The target is an LptA/OstA family protein from Gammaproteobacteria, and the sequence shown may be one domain of it.

Target sequence: VVLRQGSMQVESDEASLYQAESRAELNGDVRIRDNGALIVGDHADVQLDTGEAKVDNAEYVMHKSRIRGNALYAKRAENAIIRLKDGTYTTCEPNSNAWQLKGSNITLNPATGFGTATNV

Starting binder, 64 residues: PRPRFLLELRRDATERERREAARVLRDVVRDARARGYRTRVKPSRDPDAPDILRLLLIIDEAAP

Every structure here is modelled, and every verdict on binding reflects the computed quality of the interface; no experiment stands behind either.

Is the Pro1Val/Glu17Pro variant an improvement over the starting design, which is the first incumbent, for binding the target? Pro1 sits at the binder's N-terminus, where it only grazes the target's Val120. Glu17 is near the start of the binder's first helix. It hydrogen-bonds to the target's Ser96 and rests against the target's Ala98.

Prediction: No, it's a step backward. Pro17 still meets Ala98, but the hydrogen bond to Ser96 is gone. Val1 makes no lasting contact, and the binder's Pro3 loses its contact with the target's Thr118. The missing hydrogen bond is a plausible reason, since proline's side chain cannot form one, but the two mutations arrive together and cannot be separated. The starting design remains the incumbent.

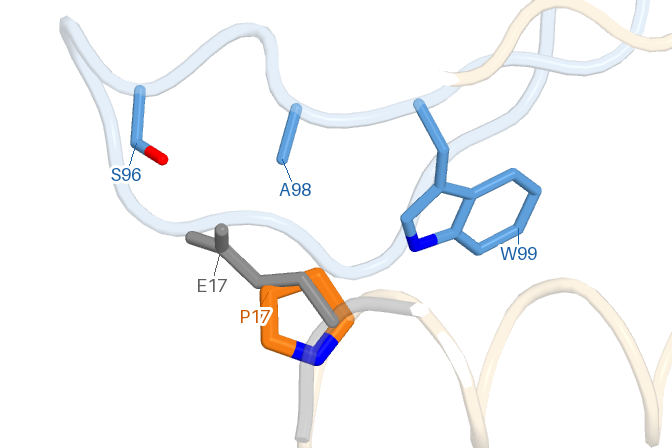
Glu17Pro in close-up, with the old side chain gray, the new one orange, and the target's Ser96, Ala98 and Trp99 blue. In every panel, a dashed line is a polar contact in that particular model; some don't hold up in repeat predictions, and the text doesn't count them.

Would Pro3Asn be considered an affinity-maturing change? Pro3 lies in the binder's first strand, close to its N-terminus, and leans on the target's Thr118 and Val120.

Prediction: Yes, it matures affinity. Asn3 hydrogen-bonds to the target's Ser104 and to the backbone of the target's Ala117, and it also rests against Ala117. Elsewhere, the binder's Val28 loses a contact with the target's Thr116. The likely reason is polarity: asparagine's side chain can hydrogen-bond in this polar neighborhood, and proline's cannot. This variant becomes the incumbent, so Asn3 is carried forward.

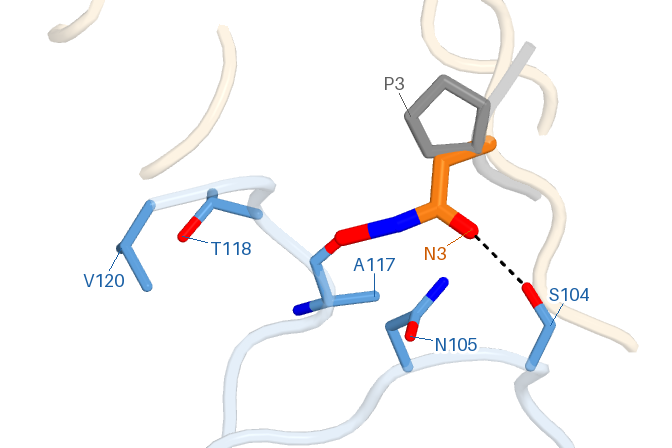
Pro3Asn in close-up, with the target's Ser104, Asn105, Ala117, Thr118 and Val120.

Choose one label for Glu20Leu: beneficial, detrimental, or neutral. Glu20 is on the binder's first helix, where it sits against the target's Thr91 and Trp99.

Prediction: Detrimental, and by a large margin. Leu20 merely grazes Thr91 and Trp99. The binder's Asp27 and Asp31 also lose contact with the target's Phe114. There are gains too: Asn3 picks up a hydrogen bond to the backbone of the target's Asn105, and the binder's Glu8 moves against the target's Lys102. They do not rescue the variant. Perhaps the site wants a polar group beside Thr91, which leucine cannot supply. The incumbent stays.

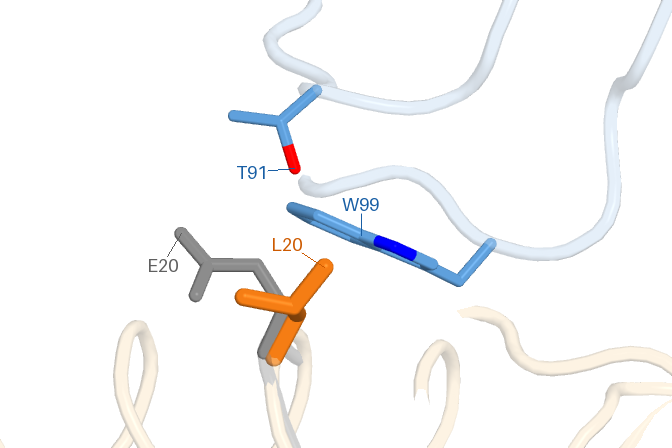
Glu20Leu in close-up, with the target's Thr91 and Trp99.

Assess whether the Glu8Tyr variant is likely to gain or lose affinity for the target. Glu8 is in the middle of the binder's first strand. Its backbone pairs with the backbone of the target's Gln100, and there is a further hydrogen bond to Gln100. The target's Lys102 is close by.

Prediction: Likely to lose affinity. The backbone pairing survives, and Tyr8 rests against both Gln100 and Lys102, but the further hydrogen bond to Gln100 disappears. Asn3 also loses its hydrogen bond to the backbone of Ala117. Charge offers a likely reason: tyrosine brings bulk but no negative charge to set against the target's lysine. The incumbent keeps Glu8.

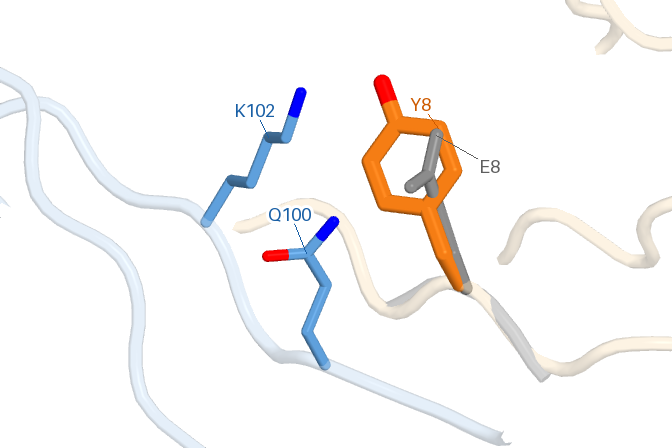
Glu8Tyr in close-up, with the target's Gln100 and Lys102.

Would the Leu25Arg/Ala49Glu variant hurt the binder's grip on the target? Leu25 is on the binder's first helix and Ala49 is in a loop. Neither has a lasting contact with the target.

Prediction: No, it would improve it. Yet Arg25 and Glu49 do not touch the target either. The changes at the interface are small and lie elsewhere: Val28 regains its contact with the target's Thr116, while Asp31 gives up Phe114. These contacts do not really explain the gain. Both mutations replace a nonpolar side chain with a charged one, which may suit positions away from the target, but neither can be credited alone. This variant is the new incumbent, carrying Asn3, Arg25 and Glu49.

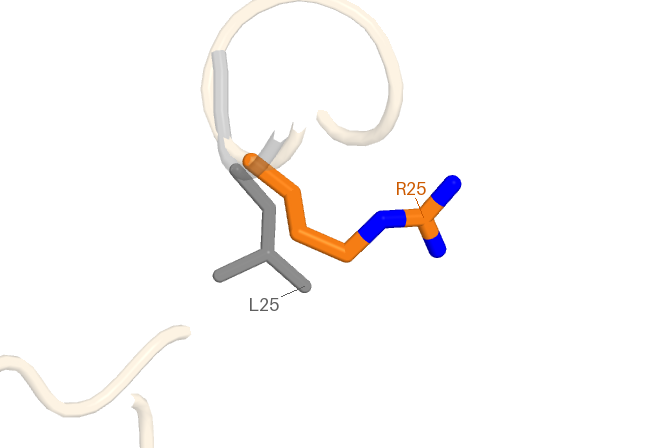
Leu25Arg in close-up, with no target residue near enough to be drawn.

Will Glu17Ile let the binder engage the target more strongly? This returns to the helix position that hydrogen-bonds to the target's Ser96 and rests against Ala98, now with a single mutation.

Prediction: No, less strongly. Ile17 keeps Ala98 and adds a contact with the target's Trp99, but it gives up the hydrogen bond to Ser96. The binder's Glu20 loses its contact with Trp99, and Val28 loses Thr116. Extra greasy contact does not seem to repay the lost polar one, which also fits the earlier variant with proline here. The incumbent stays.

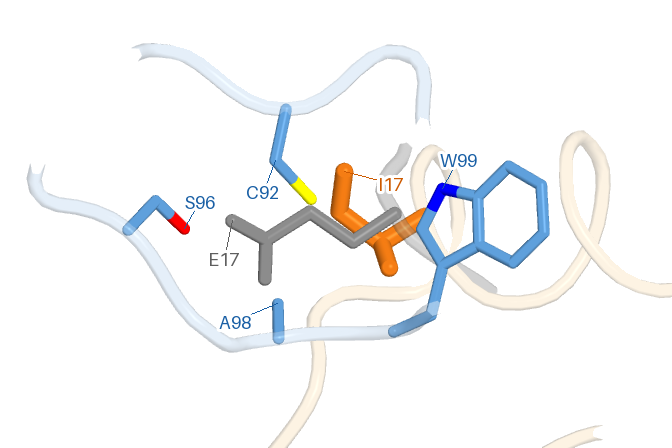
Glu17Ile in close-up, with the target's Cys92, Ser96, Ala98 and Trp99.

Is the Thr14Ser/Ala62Pro variant an improvement over the running best for binding the target? Thr14 is in the loop before the binder's first helix, and Ala62 is in the loop near its C-terminus. Neither makes lasting contact with the target.

Prediction: No, it's on par. Ser14 and Pro62 are equally remote from the target, and no contact changes elsewhere. Serine keeps threonine's hydroxyl and is only slightly smaller, so little disturbance is expected there. The incumbent is unchanged.

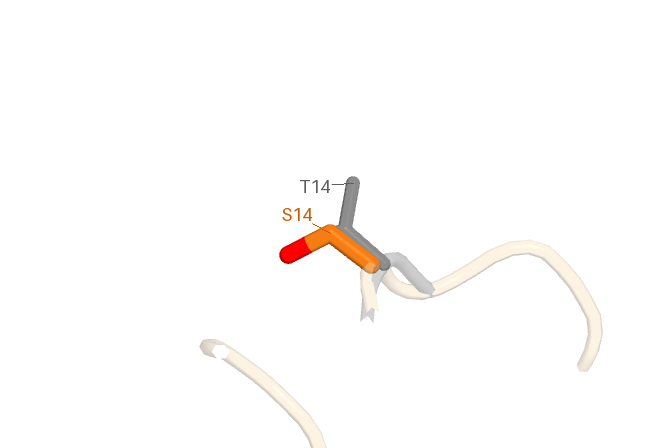
Thr14Ser in close-up, with no target residue near enough to be drawn.

Would Leu57Ile be considered an affinity-maturing change? Leu57 lies in the binder's third strand and just brushes the target's Leu101.

Prediction: No, affinity stays flat. Ile57 brushes Leu101 in the same slight way. The two side chains match in size and greasiness, which probably explains why so little happens. The incumbent keeps Leu57.

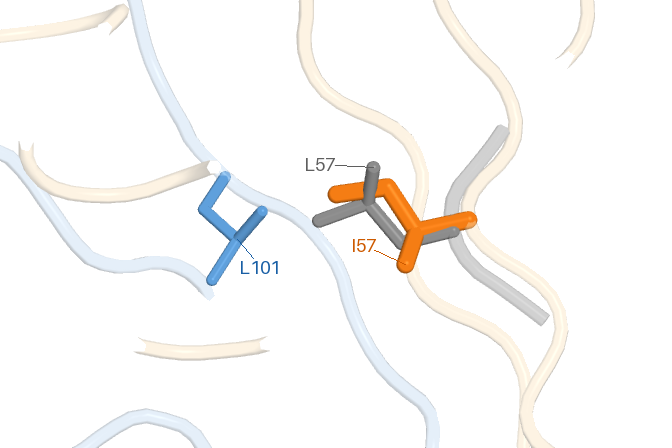
Leu57Ile in close-up, with the target's Leu101.

Choose one label for Ala62Pro, now made on its own: beneficial, detrimental, or neutral. Ala62 has no lasting contact with the target.

Prediction: Neutral. Pro62 stays clear of the target too. Asn3 loses its contact with the target's Thr118, yet the verdict does not move, so that one contact does not appear decisive. Distance from the interface is the simplest explanation. The incumbent stays.

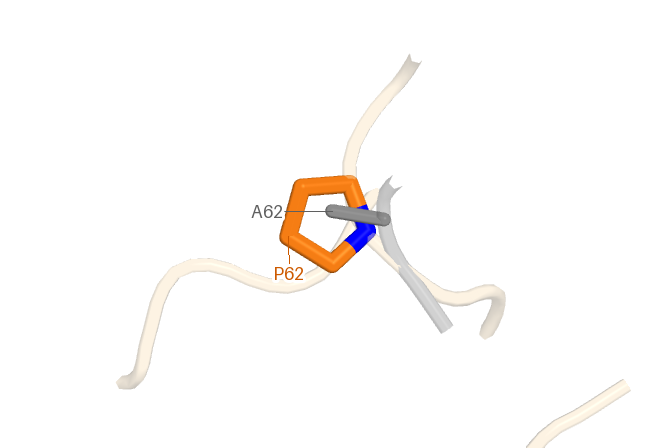
Ala62Pro in close-up, with no target residue near enough to be drawn.

Assess whether the Arg35Ile variant is likely to gain or lose affinity for the target. Arg35 is at the end of the binder's first helix and has no lasting contact with the target.

Prediction: Likely to lose affinity. Ile35 reaches the target's Thr118, but only lightly. Meanwhile Asn3 loses its own contact with Thr118, and Val28 loses Thr116. Swapping a charged side chain for a greasy one may suit this edge of the interface poorly, though the contacts give only a partial account. The incumbent keeps Arg35.

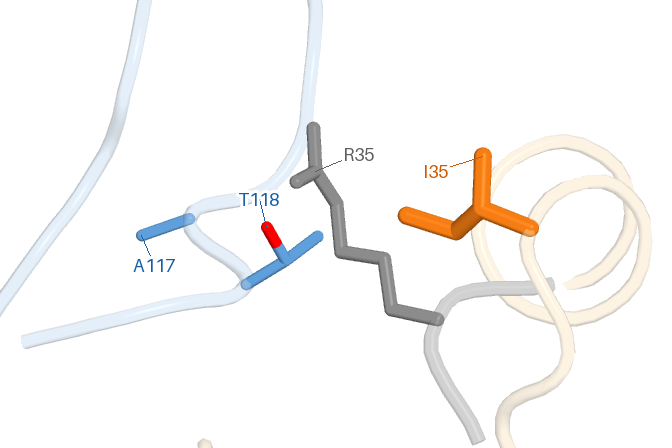
Arg35Ile in close-up, with the target's Ala117 and Thr118.

Would the Ala13Pro/Asp31Glu variant hurt the binder's grip on the target? Ala13, in the loop before the first helix, lightly touches the target's Ala98. Asp31, further along that helix, rests against the target's Thr116.

Prediction: Yes, it would weaken binding, and badly. Pro13 touches Ala98 as lightly as alanine did, while Glu31 only skims Thr116. Glutamate keeps aspartate's charge but is longer, so size may matter at this spot. Still, the mutations come as a pair, and the loss cannot be pinned on either. The incumbent stays.

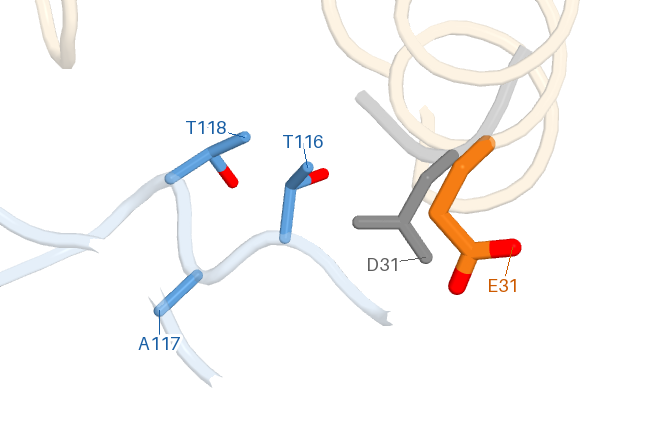
Asp31Glu in close-up, with the target's Thr116, Ala117 and Thr118.

Will Val29Ile let the binder engage the target more strongly? Val29 is on the first helix, with no lasting contact with the target.

Prediction: No, about as strongly. Ile29 makes no lasting contact either, and nothing shifts elsewhere. The mutation adds a single carbon to a side chain that is already greasy, so a flat result is unsurprising. The incumbent keeps Val29.

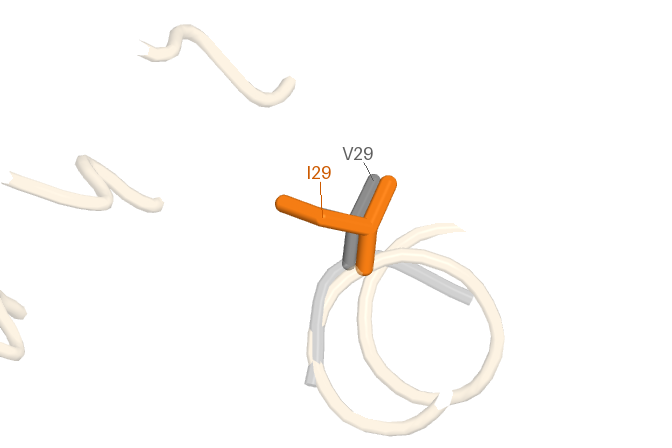
Val29Ile in close-up, with no target residue near enough to be drawn.

Is the Ala21Gly variant an improvement over the running best for binding the target? Ala21 is on the first helix, with its small side chain set against the target's Trp99.

Prediction: No, it's a step backward, and a large one. Gly21 scarcely meets Trp99. Asn3 also loses Thr118, and Val28 loses Thr116. Glycine has no side chain to cover the target's tryptophan, which probably accounts for at least part of the drop. The incumbent keeps Ala21.

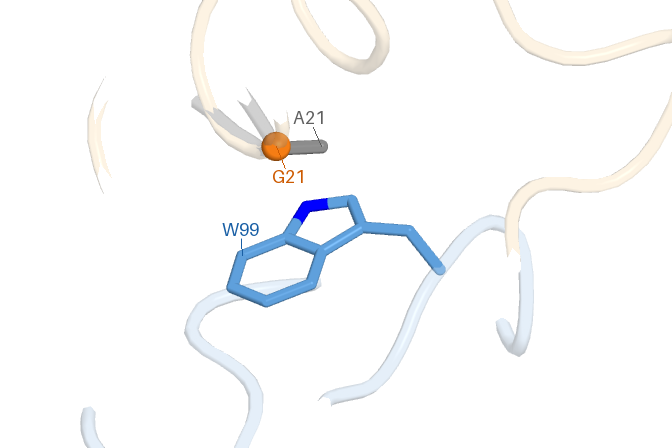
Ala21Gly in close-up, with the target's Trp99.

Would Val24Phe be considered an affinity-maturing change? Val24, one turn along the helix from Ala21, rests against the target's Tyr89 and Trp99.

Prediction: No, it erodes affinity. Phe24 keeps both contacts and adds the target's Leu101 and Phe114. But the binder's Glu20 loses its hydrogen bond to Thr91 and its contact with Trp99, and Asn3 loses Thr118. The larger ring may crowd its surroundings, costing more at Glu20 than it earns. The incumbent keeps Val24.

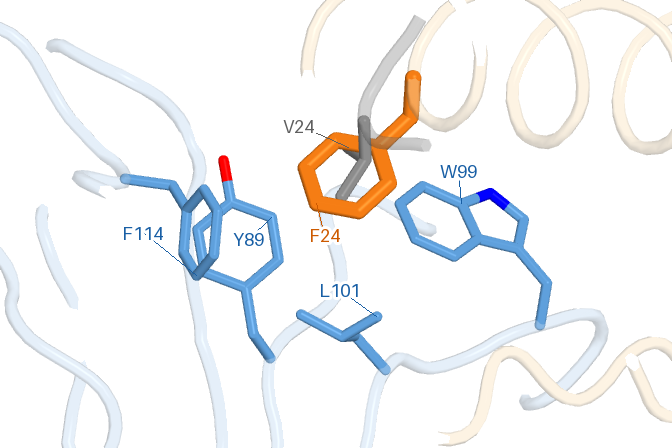
Val24Phe in close-up, with the target's Tyr89, Trp99, Leu101 and Phe114.

Choose one label for Phe5His/Asp31Glu: beneficial, detrimental, or neutral. Phe5 is in the binder's first strand, against the target's Leu101 and Ile106. Asp31 rests against the target's Thr116.

Prediction: Detrimental, again by a large margin. His5 keeps Leu101 but exchanges Ile106 for the target's Ala117. Glu31 holds on to Thr116 this time, and Asn3 loses Thr118. Histidine is more polar than phenylalanine, so it is probably a poorer partner for greasy target residues. How much Asp31Glu contributes is unresolved. The incumbent stays.

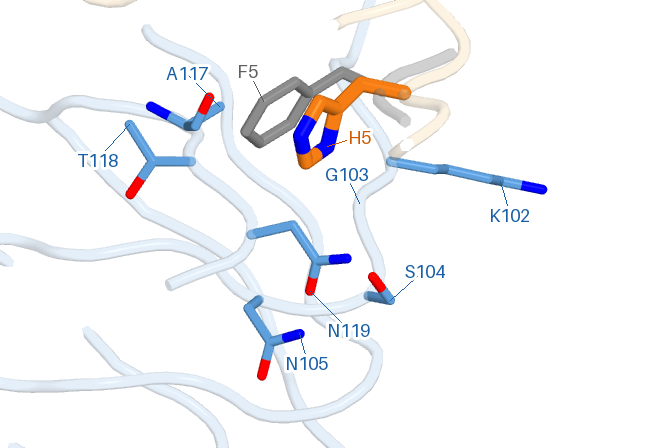
Phe5His in close-up, with the target's Lys102, Gly103, Ser104, Asn105, Ala117, Thr118 and Asn119.

Assess whether the Phe5Val variant is likely to gain or lose affinity for the target. This is the same strand position, facing Leu101 and Ile106, now mutated alone.

Prediction: Likely to lose affinity. Val5 also keeps Leu101 and trades Ile106 for Ala117. The binder's Val24 gains a contact with Leu101, while Val28 loses Thr116. Valine is greasy enough but much smaller than phenylalanine, so it probably fills the site less well. The incumbent keeps Phe5.

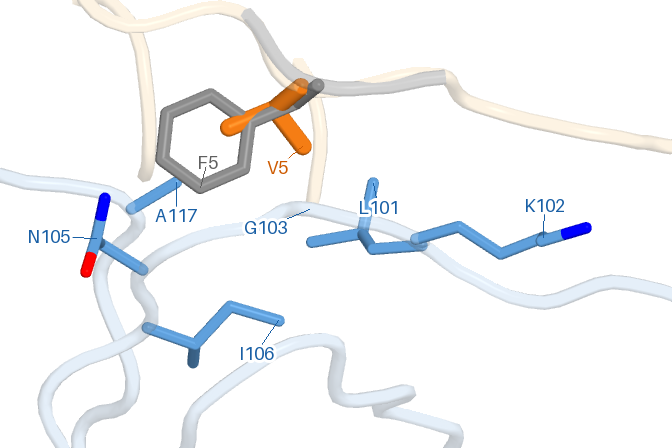
Phe5Val in close-up, with the target's Leu101, Lys102, Gly103, Asn105, Ile106 and Ala117.

Would the Phe5Leu/Arg10Leu variant hurt the binder's grip on the target? Phe5 faces Leu101 and Ile106 as before. Arg10, at the far end of the same strand, pairs backbone to backbone with the target's Ala98 and rests against it.

Prediction: Yes, it would weaken binding. Leu5 again keeps Leu101 and swaps Ile106 for Ala117, while Leu10 retains both of the arginine's contacts with Ala98. Lost aromatic bulk at position 5 is a reasonable suspect, but losing arginine's charge could matter too, and the pair does not separate them. The incumbent stands.

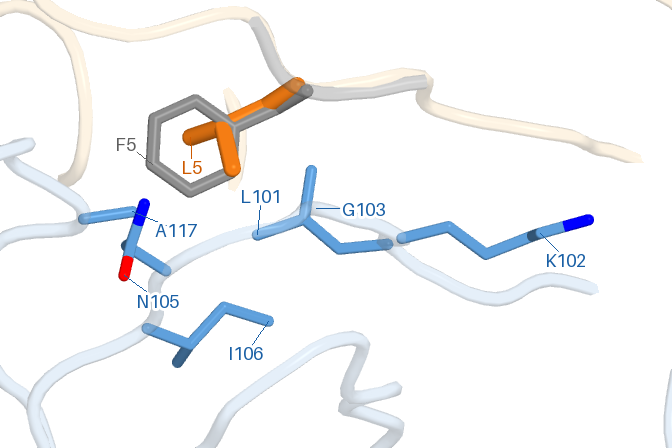
Phe5Leu in close-up, with the target's Leu101, Lys102, Gly103, Asn105, Ile106 and Ala117.

The best design overall is therefore the incumbent that carries Pro3Asn, Leu25Arg and Ala49Glu, and it is predicted to be far better than the starting design.

Final binder: PRNRFLLELRRDATERERREAARVRRDVVRDARARGYRTRVKPSRDPDEPDILRLLLIIDEAAP

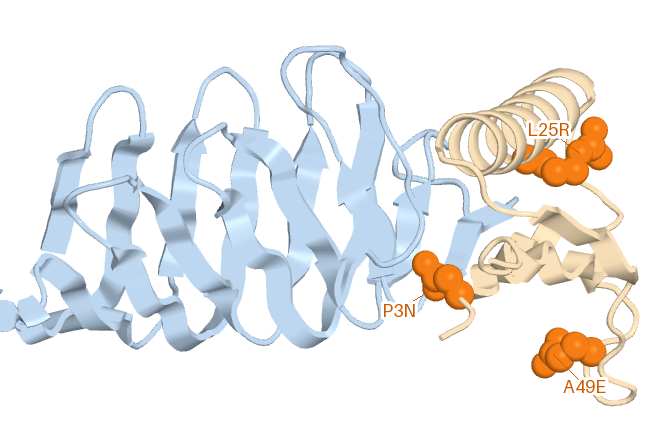
The whole final complex, with the target pale blue, the binder pale orange, and the side chains that differ from the start shown as orange spheres.

What does this target want from a binder? The predictions favor a strand laid along the target's residues 98 to 102, with a helix covering Trp99. In the strand, the backbones of Leu6, Glu8 and Arg10 pair with the target's Lys102, Gln100 and Ala98. Position 5 favors a large aromatic, greasy side chain: histidine, valine and leucine all fare worse in its place, though only valine was tried alone. Position 8 favors a negative charge, which in the final model forms a salt bridge with the target's Lys102. Leu7 and Leu9 also rest against Trp99, but no mutation tests them.

On the helix, positions 17 and 20 favor glutamate, which can hydrogen-bond to the target's Ser96 and Thr91. Greasy replacements there are predicted to cost affinity, most of all at position 20. Position 21 wants something small but not absent, so alanine suits it and glycine does not. Position 24 favors valine over the bulkier phenylalanine. Aspartate looks the safer choice at position 31, but glutamate was only ever tried alongside another mutation.

At the edge of the interface, position 3 favors polar asparagine over proline, although the final model retains only its contact with Thr118 and not the earlier hydrogen bonds. Arginine is favored over isoleucine at position 35. Away from the target, the charged pair Arg25 and Glu49 is favored together, for reasons the contacts leave open, while conservative swaps at positions 29 and 57 change little.

The habit to avoid is judging a mutation only by the contacts it adds. Ile17, Tyr8 and Phe24 all gain contacts of their own, yet each is predicted to bind less well, and in each case a hydrogen bond is lost at that position or beside it.